# Nanobody mutations against a DUF5069 domain-containing protein

Target: MDLTKTYPRSVHDKVHGLVQIGRAIDKGYALAFGNIGEYNYDCPMDQAVFGFLGIDHEKLLERIKHAKSVAEVEAYVSEEFISKKSGAEIEQWNQQWLSHSPEGESLKYFVGLRDQVAPDRTDVTTWADLLDLDEKRTVPKREAAKV

Starting nanobody, numbered sequentially along the chain: QVQLQESGGGLVAAGGSLRLSCAASGNIRNILGMGWYRQAPGKERELVASITSLGFTSYADSVKGRFTISRDNAKNTVYLAMASLKPEDTAVYYCAAATKPPFPDRKPTEELFKYWGQGTQVTVSS

In silico complex, binder last:
Amino acid sequence: MDLTKTYPRSVHDKVHGLVQIGRAIDKGYALAFGNIGEYNYDCPMDQAVFGFLGIDHEKLLERIKHAKSVAEVEAYVSEEFISKKSGAEIEQWNQQWLSHSPEGESLKYFVGLRDQVAPDRTDVTTWADLLDLDEKRTVPKREAAKV
Amino acid sequence: QVQLQESGGGLVAAGGSLRLSCAASGNIRNILGMGWYRQAPGKERELVASITSLGFTSYADSVKGRFTISRDNAKNTVYLAMASLKPEDTAVYYCAAATKPPFPDRKPTEELFKYWGQGTQVTVSS
């Protein structure tokens, strides 16, 4: 996977029902094969989902280096980590994560990024939606100021 | 107008340590990140480390685990703690301040940085 020419999966995309982790796996796969570009593996967003699952990012990267495909990594992560969470735990984590909005000092930072990408989309208030805008994905019109 | 003043460079033996400082002054309200770049003779300038106003850090692969960037907001100062120094770390180190934010899962690009210091020489002897 060459992240200089394409994007990792959206934050919204699911692996075994869990958001964010597919994006983290794509970046890890790109890092292992020398084409991650300007993306960061184990960024703060990846750290959040790794913490939820109990994944050590270095051990996961080591497993990725020996995988034959991204699908093999997903199977490993699903069987060893995600399946040990209840459906209710996963759904609650997904909802909290996908609604994660900046407050205070981080709001100024967020608005600065949004102004670069889509200044007319003031309805976009979450990190997950902002990354989709930057990566040219369709983001539905949202209701204003849901924090 | 933002002014960046670097300090802490010098000559150090291989395996040694240095701490660079960069104090920012002037109209700093629009600064969203700060970082360190370096340029060795005959090479392109490269990012060494950066820290955003939200505390997100990035490092070049060549310095990860040896260098640490940190920020003192009260002093508007950014530090680069350099340990286990190698001769290939020899370069002019530049402090830079960004007026545009990088995305949280991206390394910043040089175009985000509007203000630059004069540079401080770091020389690592073998």
């Amino acid at each position: 996977m060459d992240l200089t020419k394409t994007y990792p999966r959206s934050v919204h995309d699911k692996v075994h029902g869990l958001v964010q982790i597919g994006r983290a796996i794509d970046k890890g796969y790109a890092l292992a094969f020398g084409n991650i570009g300007e993306y960061n593996y184990d960024c703060p967003m990846d750290q959040a989902v790794f913490g939820f699952l109990g994944i050590d990012h270095e051990k996961l990267l080591e497993r990725i280096k020996h995988a034959k495909s991204v699908a093999e990594v997903e199977a490993y992560v699903s069987e060893e980590f995600i399946s040990k969470k209840s459906g209710a735990e996963i759904e609650q984590w997904n909802q909290q994560w996908l609604s994660h909005s900046p407050e205070g000092e981080s709001l100024k930072y967020f608005v600065g990024l949004r102004d670069q990408v889509a200044p007319d989309r003031t309805d976009v208030t979450t990190w997950a939606d902002l990354l989709d805008l930057d990566e040219k994905r369709t983001v539905p019109k949202r209701e204003a100021a849901k924090v | 107008q933002v002014q960046l003043q670097e300090s802490g460079g010098g000559l150090v033996a291989a395996g040694g340590s240095l701490r660079l400082s960069c104090a920012a002054s002037g109209n700093i309200r629009n600064i969203l990140g700060m970082g360190w770049y370096r340029q060795a003779p005959g090479k392109e300038r490269e990012l060494v480390a950066s820290i955003t106003s939200l505390g997100f850090t990035s490092y070049a692969d060549s310095v990860k685990g040896r260098f640490t960037i940190s920020r003192d907001n009260a002093k508007n100062t950014v530090y680069l703690a350099m340990a286990s120094l190698k001769p290939e770390d020899t370069a002019v180190y530049y402090c830079a301040a960004a007026t545009k934010p990088p995305f949280p899962d991206r390394k910043p690009t040089e175009e985000l940085f509007k203000y630059w210091g004069q540079g401080t020489q770091v020389t690592v002897s073998s």

Every structure and outcome here comes from a model's prediction rather than an experiment.

## D105G

Binder Asp105, in CDR3, forms salt bridges with target Arg23 and Lys27 and rests against Tyr39 and Cys43. The short version for D105G: likely worse binding than the starting template. Glycine keeps the backbone hydrogen bond to target Asn40 but gives up the charge pairing and packing, which probably explains the drop.

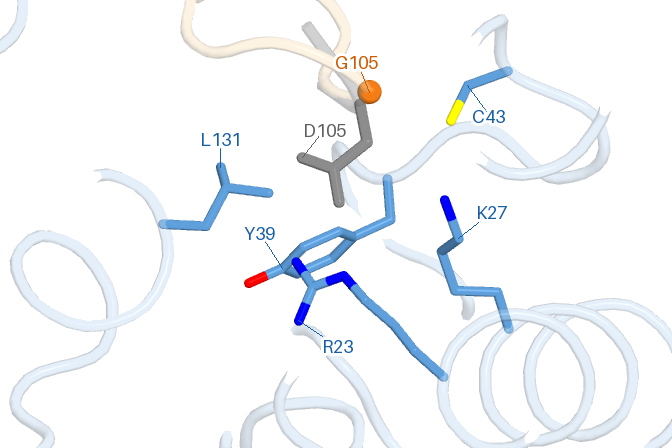
D105G near target Arg23, Lys27, Tyr39 and Cys43, with the old side chain gray, the new one orange and target residues blue. In every panel, a dashed line is a polar contact in that particular model; only those that persist from model to model count as bonds in the text.

## P104W

Pro104, in CDR3, touches target Trp127. The binder with P104W is predicted to outbind the template. Tryptophan reaches target Met45, Leu113 and Leu131 as well, so its large ring probably fills hydrophobic space that proline leaves open. This design becomes the template.

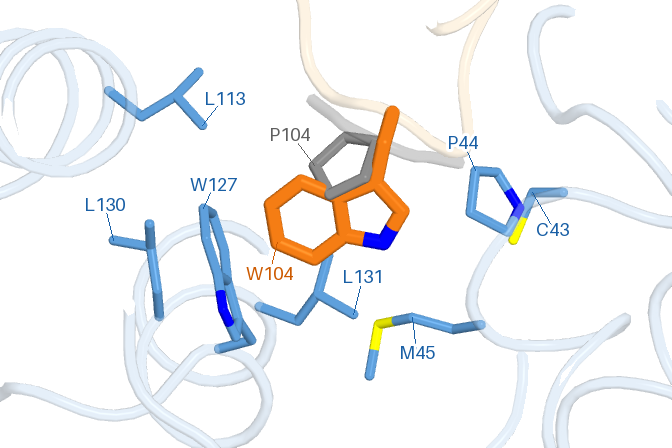
P104W among target Met45, Leu113, Trp127 and Leu131.

## L54V

Leu54, in CDR2, lies against target Ser106 and Tyr109. The predicted effect of L54V on binding is negative. Valine touches only Tyr109, suggesting that its shorter, branched side chain fits this helix less well.

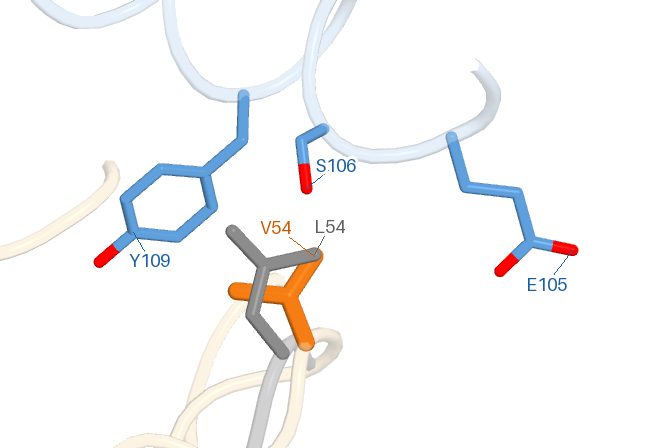
L54V beside target Ser106 and Tyr109.

## L112V

Binder Leu112, in CDR3, only grazes target Gln116. The short version for L112V: likely worse binding. Valine makes no lasting target contact, and binder Lys107 loses a hydrogen bond to the target Tyr39 backbone. Leucine may help indirectly by supporting the loop.

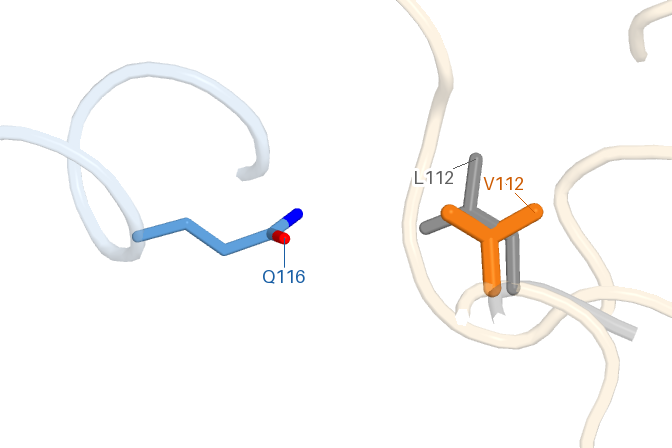
L112V near target Gln116.

## R29K + S58G

Arg29, in CDR1, brushes target Lys108, while Ser58, in CDR2, hydrogen-bonds to target Asn40. The binder with R29K + S58G is predicted to underperform the template. Lys29 gains a backbone hydrogen bond to Lys108, but Gly58 loses hold of the target, and binder Lys107 releases target Tyr39. This design alone cannot separate the two mutations.

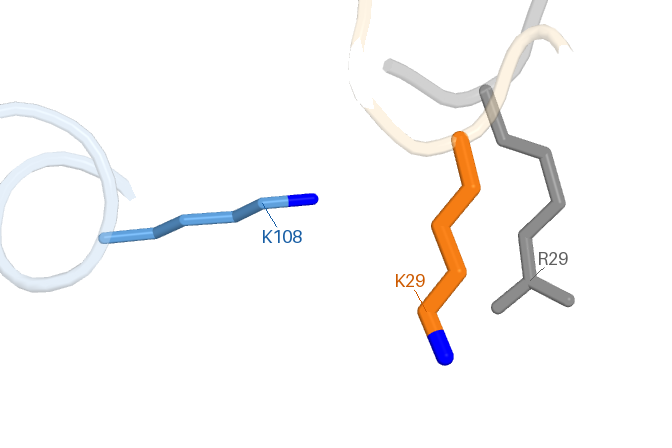
R29K beside target Lys108.

## R29K

Here only Arg29, with its glancing contact to target Lys108, changes. The predicted effect of R29K on binding is neutral, and the template stays. Lysine keeps the charge and the marginal contact. That points to S58G as the earlier liability, probably through the lost bond to target Asn40.

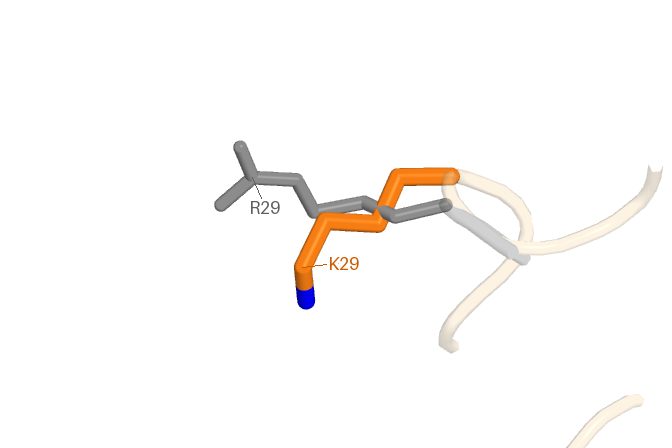
R29K, with no target residue close enough to draw.

## F103L

Phe103, in CDR3, nestles against target Leu113, Val117, Leu130, Leu131 and Asp134. The short version for F103L: likely much worse binding. Leucine no longer reaches Val117 or Leu130. This largely hydrophobic patch appears to need the breadth of the aromatic ring.

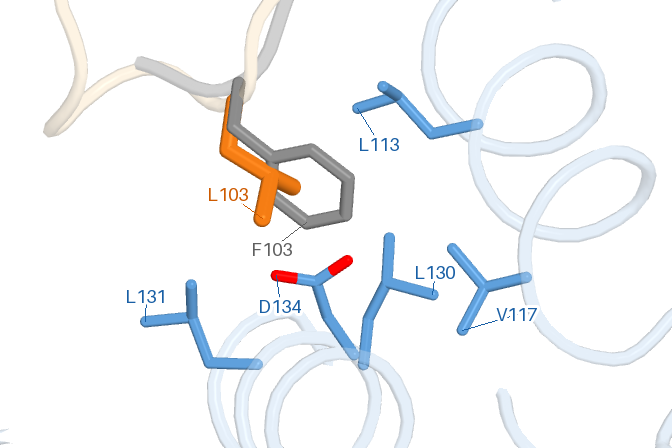
F103L among target Leu113, Val117, Leu130, Leu131 and Asp134.

## W104G

Binder Trp104 contacts target Met45, Leu113, Trp127 and Leu131. With W104G, the binder is predicted to fall far below the template. Glycine merely skims Met45 and Leu131, and the pose shifts, taking binder Thr52 and Leu54 off target Tyr109. The ring probably helps seat the whole nanobody.

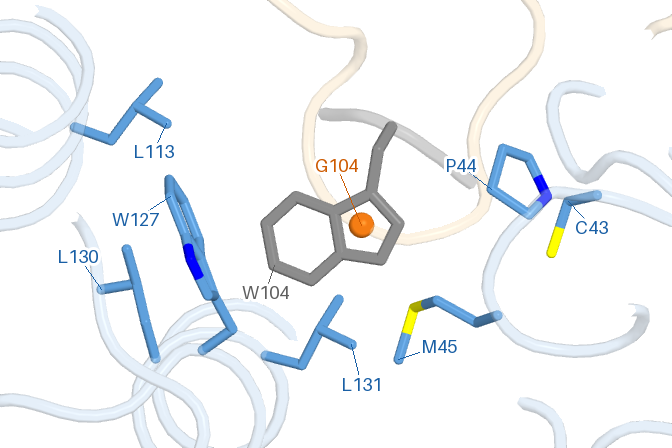
W104G among target Met45, Leu113, Trp127 and Leu131.

## T52I

Thr52, in CDR2, sits against target Tyr109. The predicted effect of T52I on binding is negative. Isoleucine touches the same residue, so the contacts do not explain the loss.

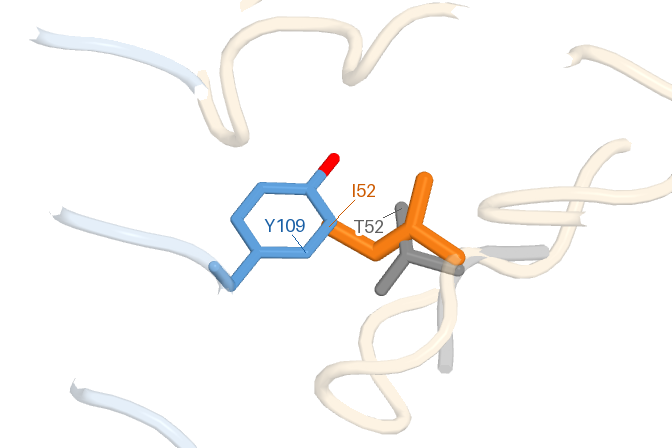
T52I beside target Tyr109.

## D105A

In this template, binder Asp105 pairs with target Arg23, touches Tyr39 and Cys43, bonds to the Asn40 backbone and lies near the like-charged Glu135. The short version for D105A: likely much worse binding. The model cannot place this binder reliably. Losing the carboxylate probably hurts, though it is unclear why glycine cost less in the starting template.

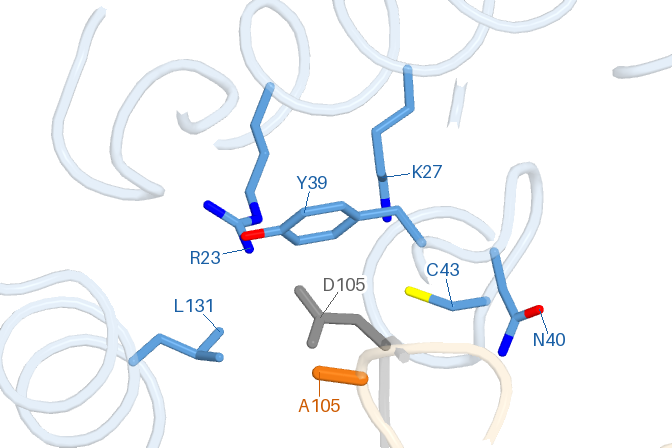
D105A near target Arg23, Lys27, Tyr39 and Asn40.

## D105M + K107R

Binder Asp105 pairs with target Arg23, and nearby Lys107 contacts target Glu38 and the Tyr39 backbone. The binder with D105M + K107R is predicted to underperform the template by a wide margin. No dependable pose emerges. Removing the acid fits the earlier losses at 105, but the arginine's share is unknown.

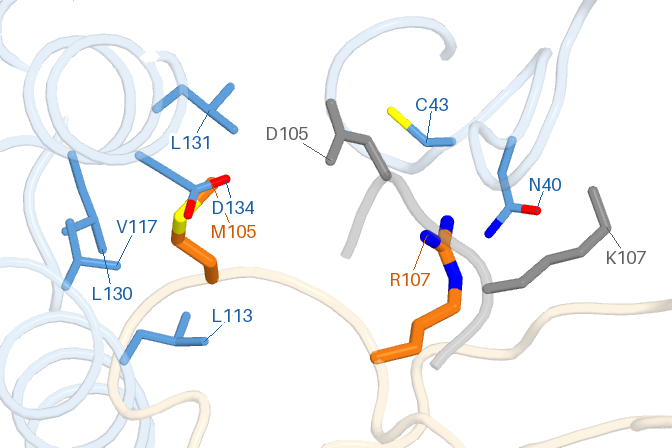
D105M + K107R laid onto the earlier design's pose, near target Asn40, Cys43, Leu131 and Asp134.

## L54F

Binder Leu54 contacts target Ser106 and Tyr109. The predicted effect of L54F on binding is strongly negative. Phenylalanine keeps both and adds target Trp127, so lost contacts are not the explanation. Since valine also does worse, the site may prefer leucine's particular shape.

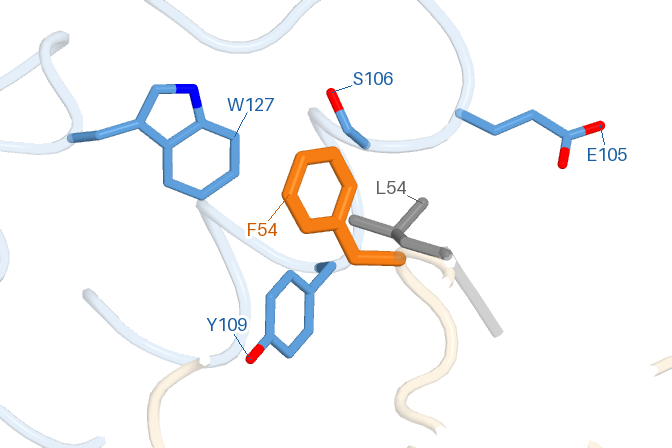
L54F near target Ser106, Tyr109 and Trp127.

## P102Y

Pro102, in CDR3, hydrogen-bonds through its backbone to target Tyr109. The short version for P102Y: likely better binding. Tyrosine keeps that bond, and the changes appear in its neighbors. Binder Pro101 reaches target Gln116, and Phe103 leaves target Val117. Binder Trp104 trades target Met45 and Leu113 for Tyr109 and a backbone hydrogen bond to Asn40. Replacing proline may let the loop settle differently. This design becomes the template.

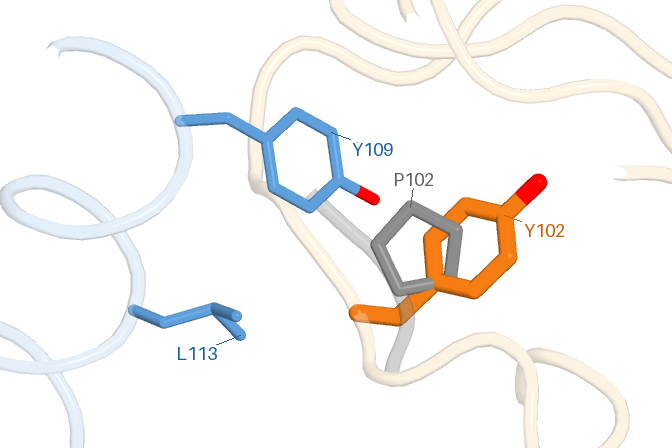
P102Y near target Tyr109 and Leu113.

## Y102P + W104D

Binder Tyr102 bonds to target Tyr109, while Trp104 contacts target Asn40, Pro44, Tyr109 and Trp127. The binder with Y102P + W104D is predicted to trail the template badly. Its placement is uncertain. The previous template docked with Pro102, which implicates Asp104, probably because a small charged group suits this hydrophobic site poorly.

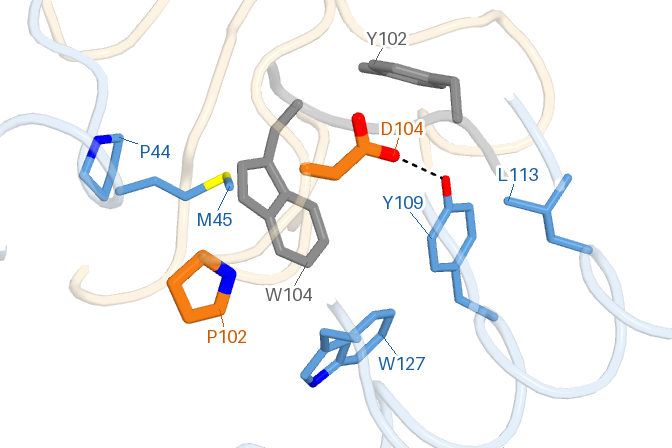
Y102P + W104D near target Pro44, Met45, Tyr109 and Trp127.

## L32F + F56Y

Leu32, in CDR1, touches target Tyr109, and Phe56, in CDR2, touches target Pro44. The predicted effect of L32F + F56Y on binding is positive. Phe32 spans target Lys108 and Tyr109, binder Arg29 and Asn30 gain hydrogen bonds to Lys108, and Tyr56 stays on Pro44. Closer CDR1 engagement is a plausible reason, but neither mutation is tested alone. Both enter the template.

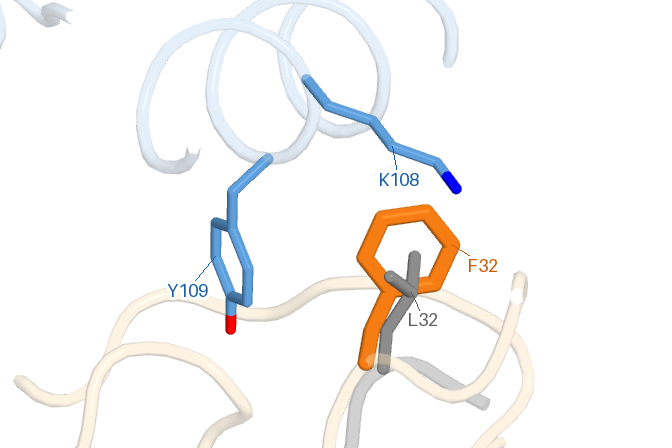
L32F beside target Lys108 and Tyr109.

## F103V

Binder Phe103 now contacts target Leu113, Leu130, Leu131 and Asp134. The short version for F103V: likely worse binding. Valine retains only Leu113, again suggesting an underfilled patch. Leucine's larger penalty arose in a different template, so the two are not directly comparable.

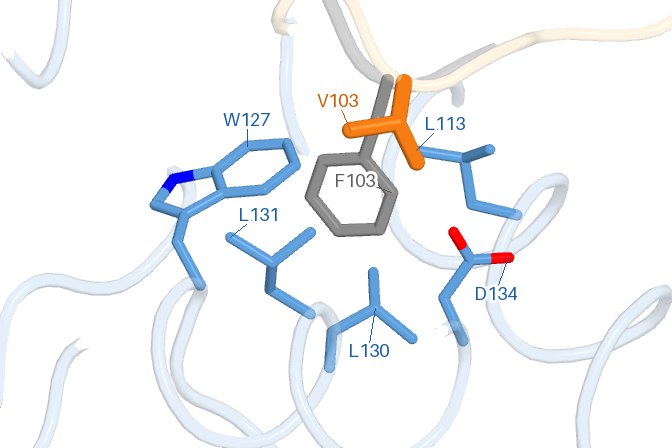
F103V among target Leu113, Leu130, Leu131 and Asp134.

## K100S

Lys100, in CDR3, leans on target Gln116. The binder with K100S is predicted to fall well short of the template. The model finds no trustworthy pose. So modest a contact hardly explains this, and lysine may also support the loop's shape.

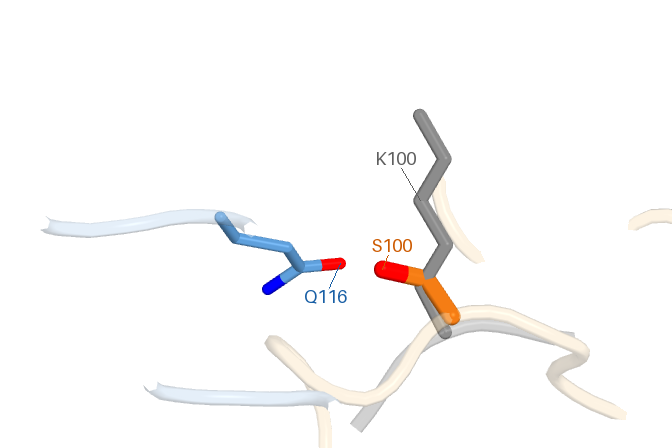
K100S laid onto the earlier design's pose, near target Gln116.

## L54A + Y102M

Binder Leu54 touches target Ser106 and Tyr109, and Tyr102 bonds to Tyr109 through its backbone. The predicted effect of L54A + Y102M on binding is strongly negative. Met102 keeps its bond, but Ala54 loses Ser106. Binder Asn30, Ser58 and Lys100 also release target Lys108, Asn40 and Gln116, respectively. The loss fits the sensitivity of position 54, though either mutation could contribute.

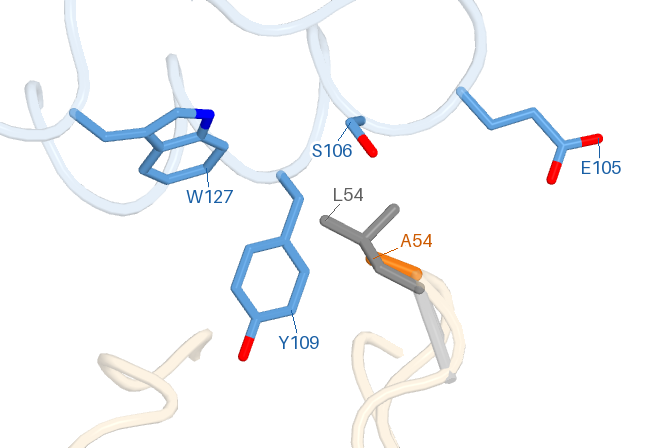
L54A near target Ser106 and Tyr109.

## The final design

The best design carries L32F + F56Y + P102Y + P104W. It is predicted to bind far better than the starting nanobody, with a confidently modelled interface.

Final sequence: QVQLQESGGGLVAAGGSLRLSCAASGNIRNIFGMGWYRQAPGKERELVASITSLGYTSYADSVKGRFTISRDNAKNTVYLAMASLKPEDTAVYYCAAATKPYFWDRKPTEELFKYWGQGTQVTVSS

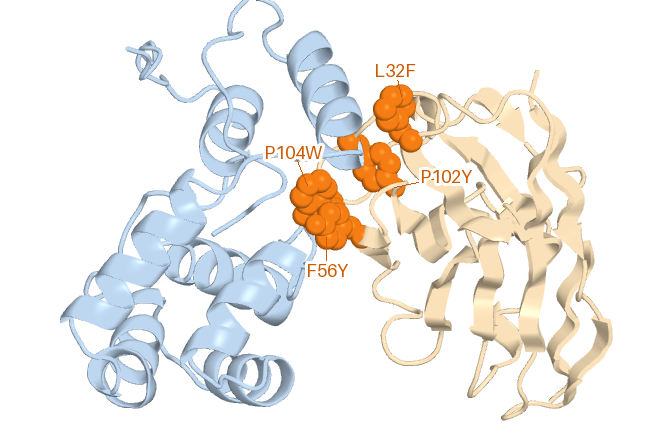
The final complex, with the target pale blue, the binder pale orange and side chains that differ from the start as orange spheres.

## What this target wants from a binder

The predictions favor a CDR3 that sets large aromatic side chains beside an acidic one. Binder Phe103 covers target Leu113, Leu130 and Leu131, while Trp104 lies against target Pro44, Tyr109 and Trp127. Binder Asp105 pairs with target Arg23 and Lys27. Tyrosine is preferred over proline at binder position 102, and lysine over serine at 100. Binder Arg106 forms a salt bridge with target Asp134 and Lys107 holds the target's Glu38–Asn40 loop, though neither is tested alone.

Around this core, the predictions favor binder Thr52 and Leu54 against target Tyr109, Ser58 bonded to target Asn40, and Phe32 together with Tyr56. Binder position 29 accepts arginine or lysine.

They disfavor shrinking the binder's rings at 103 or 104, putting an acid at 104, removing the acid at 105, and shortening Leu112. Added hydrophobic bulk is no general remedy, since Ile52 and Phe54 both lower predicted binding while keeping their contacts.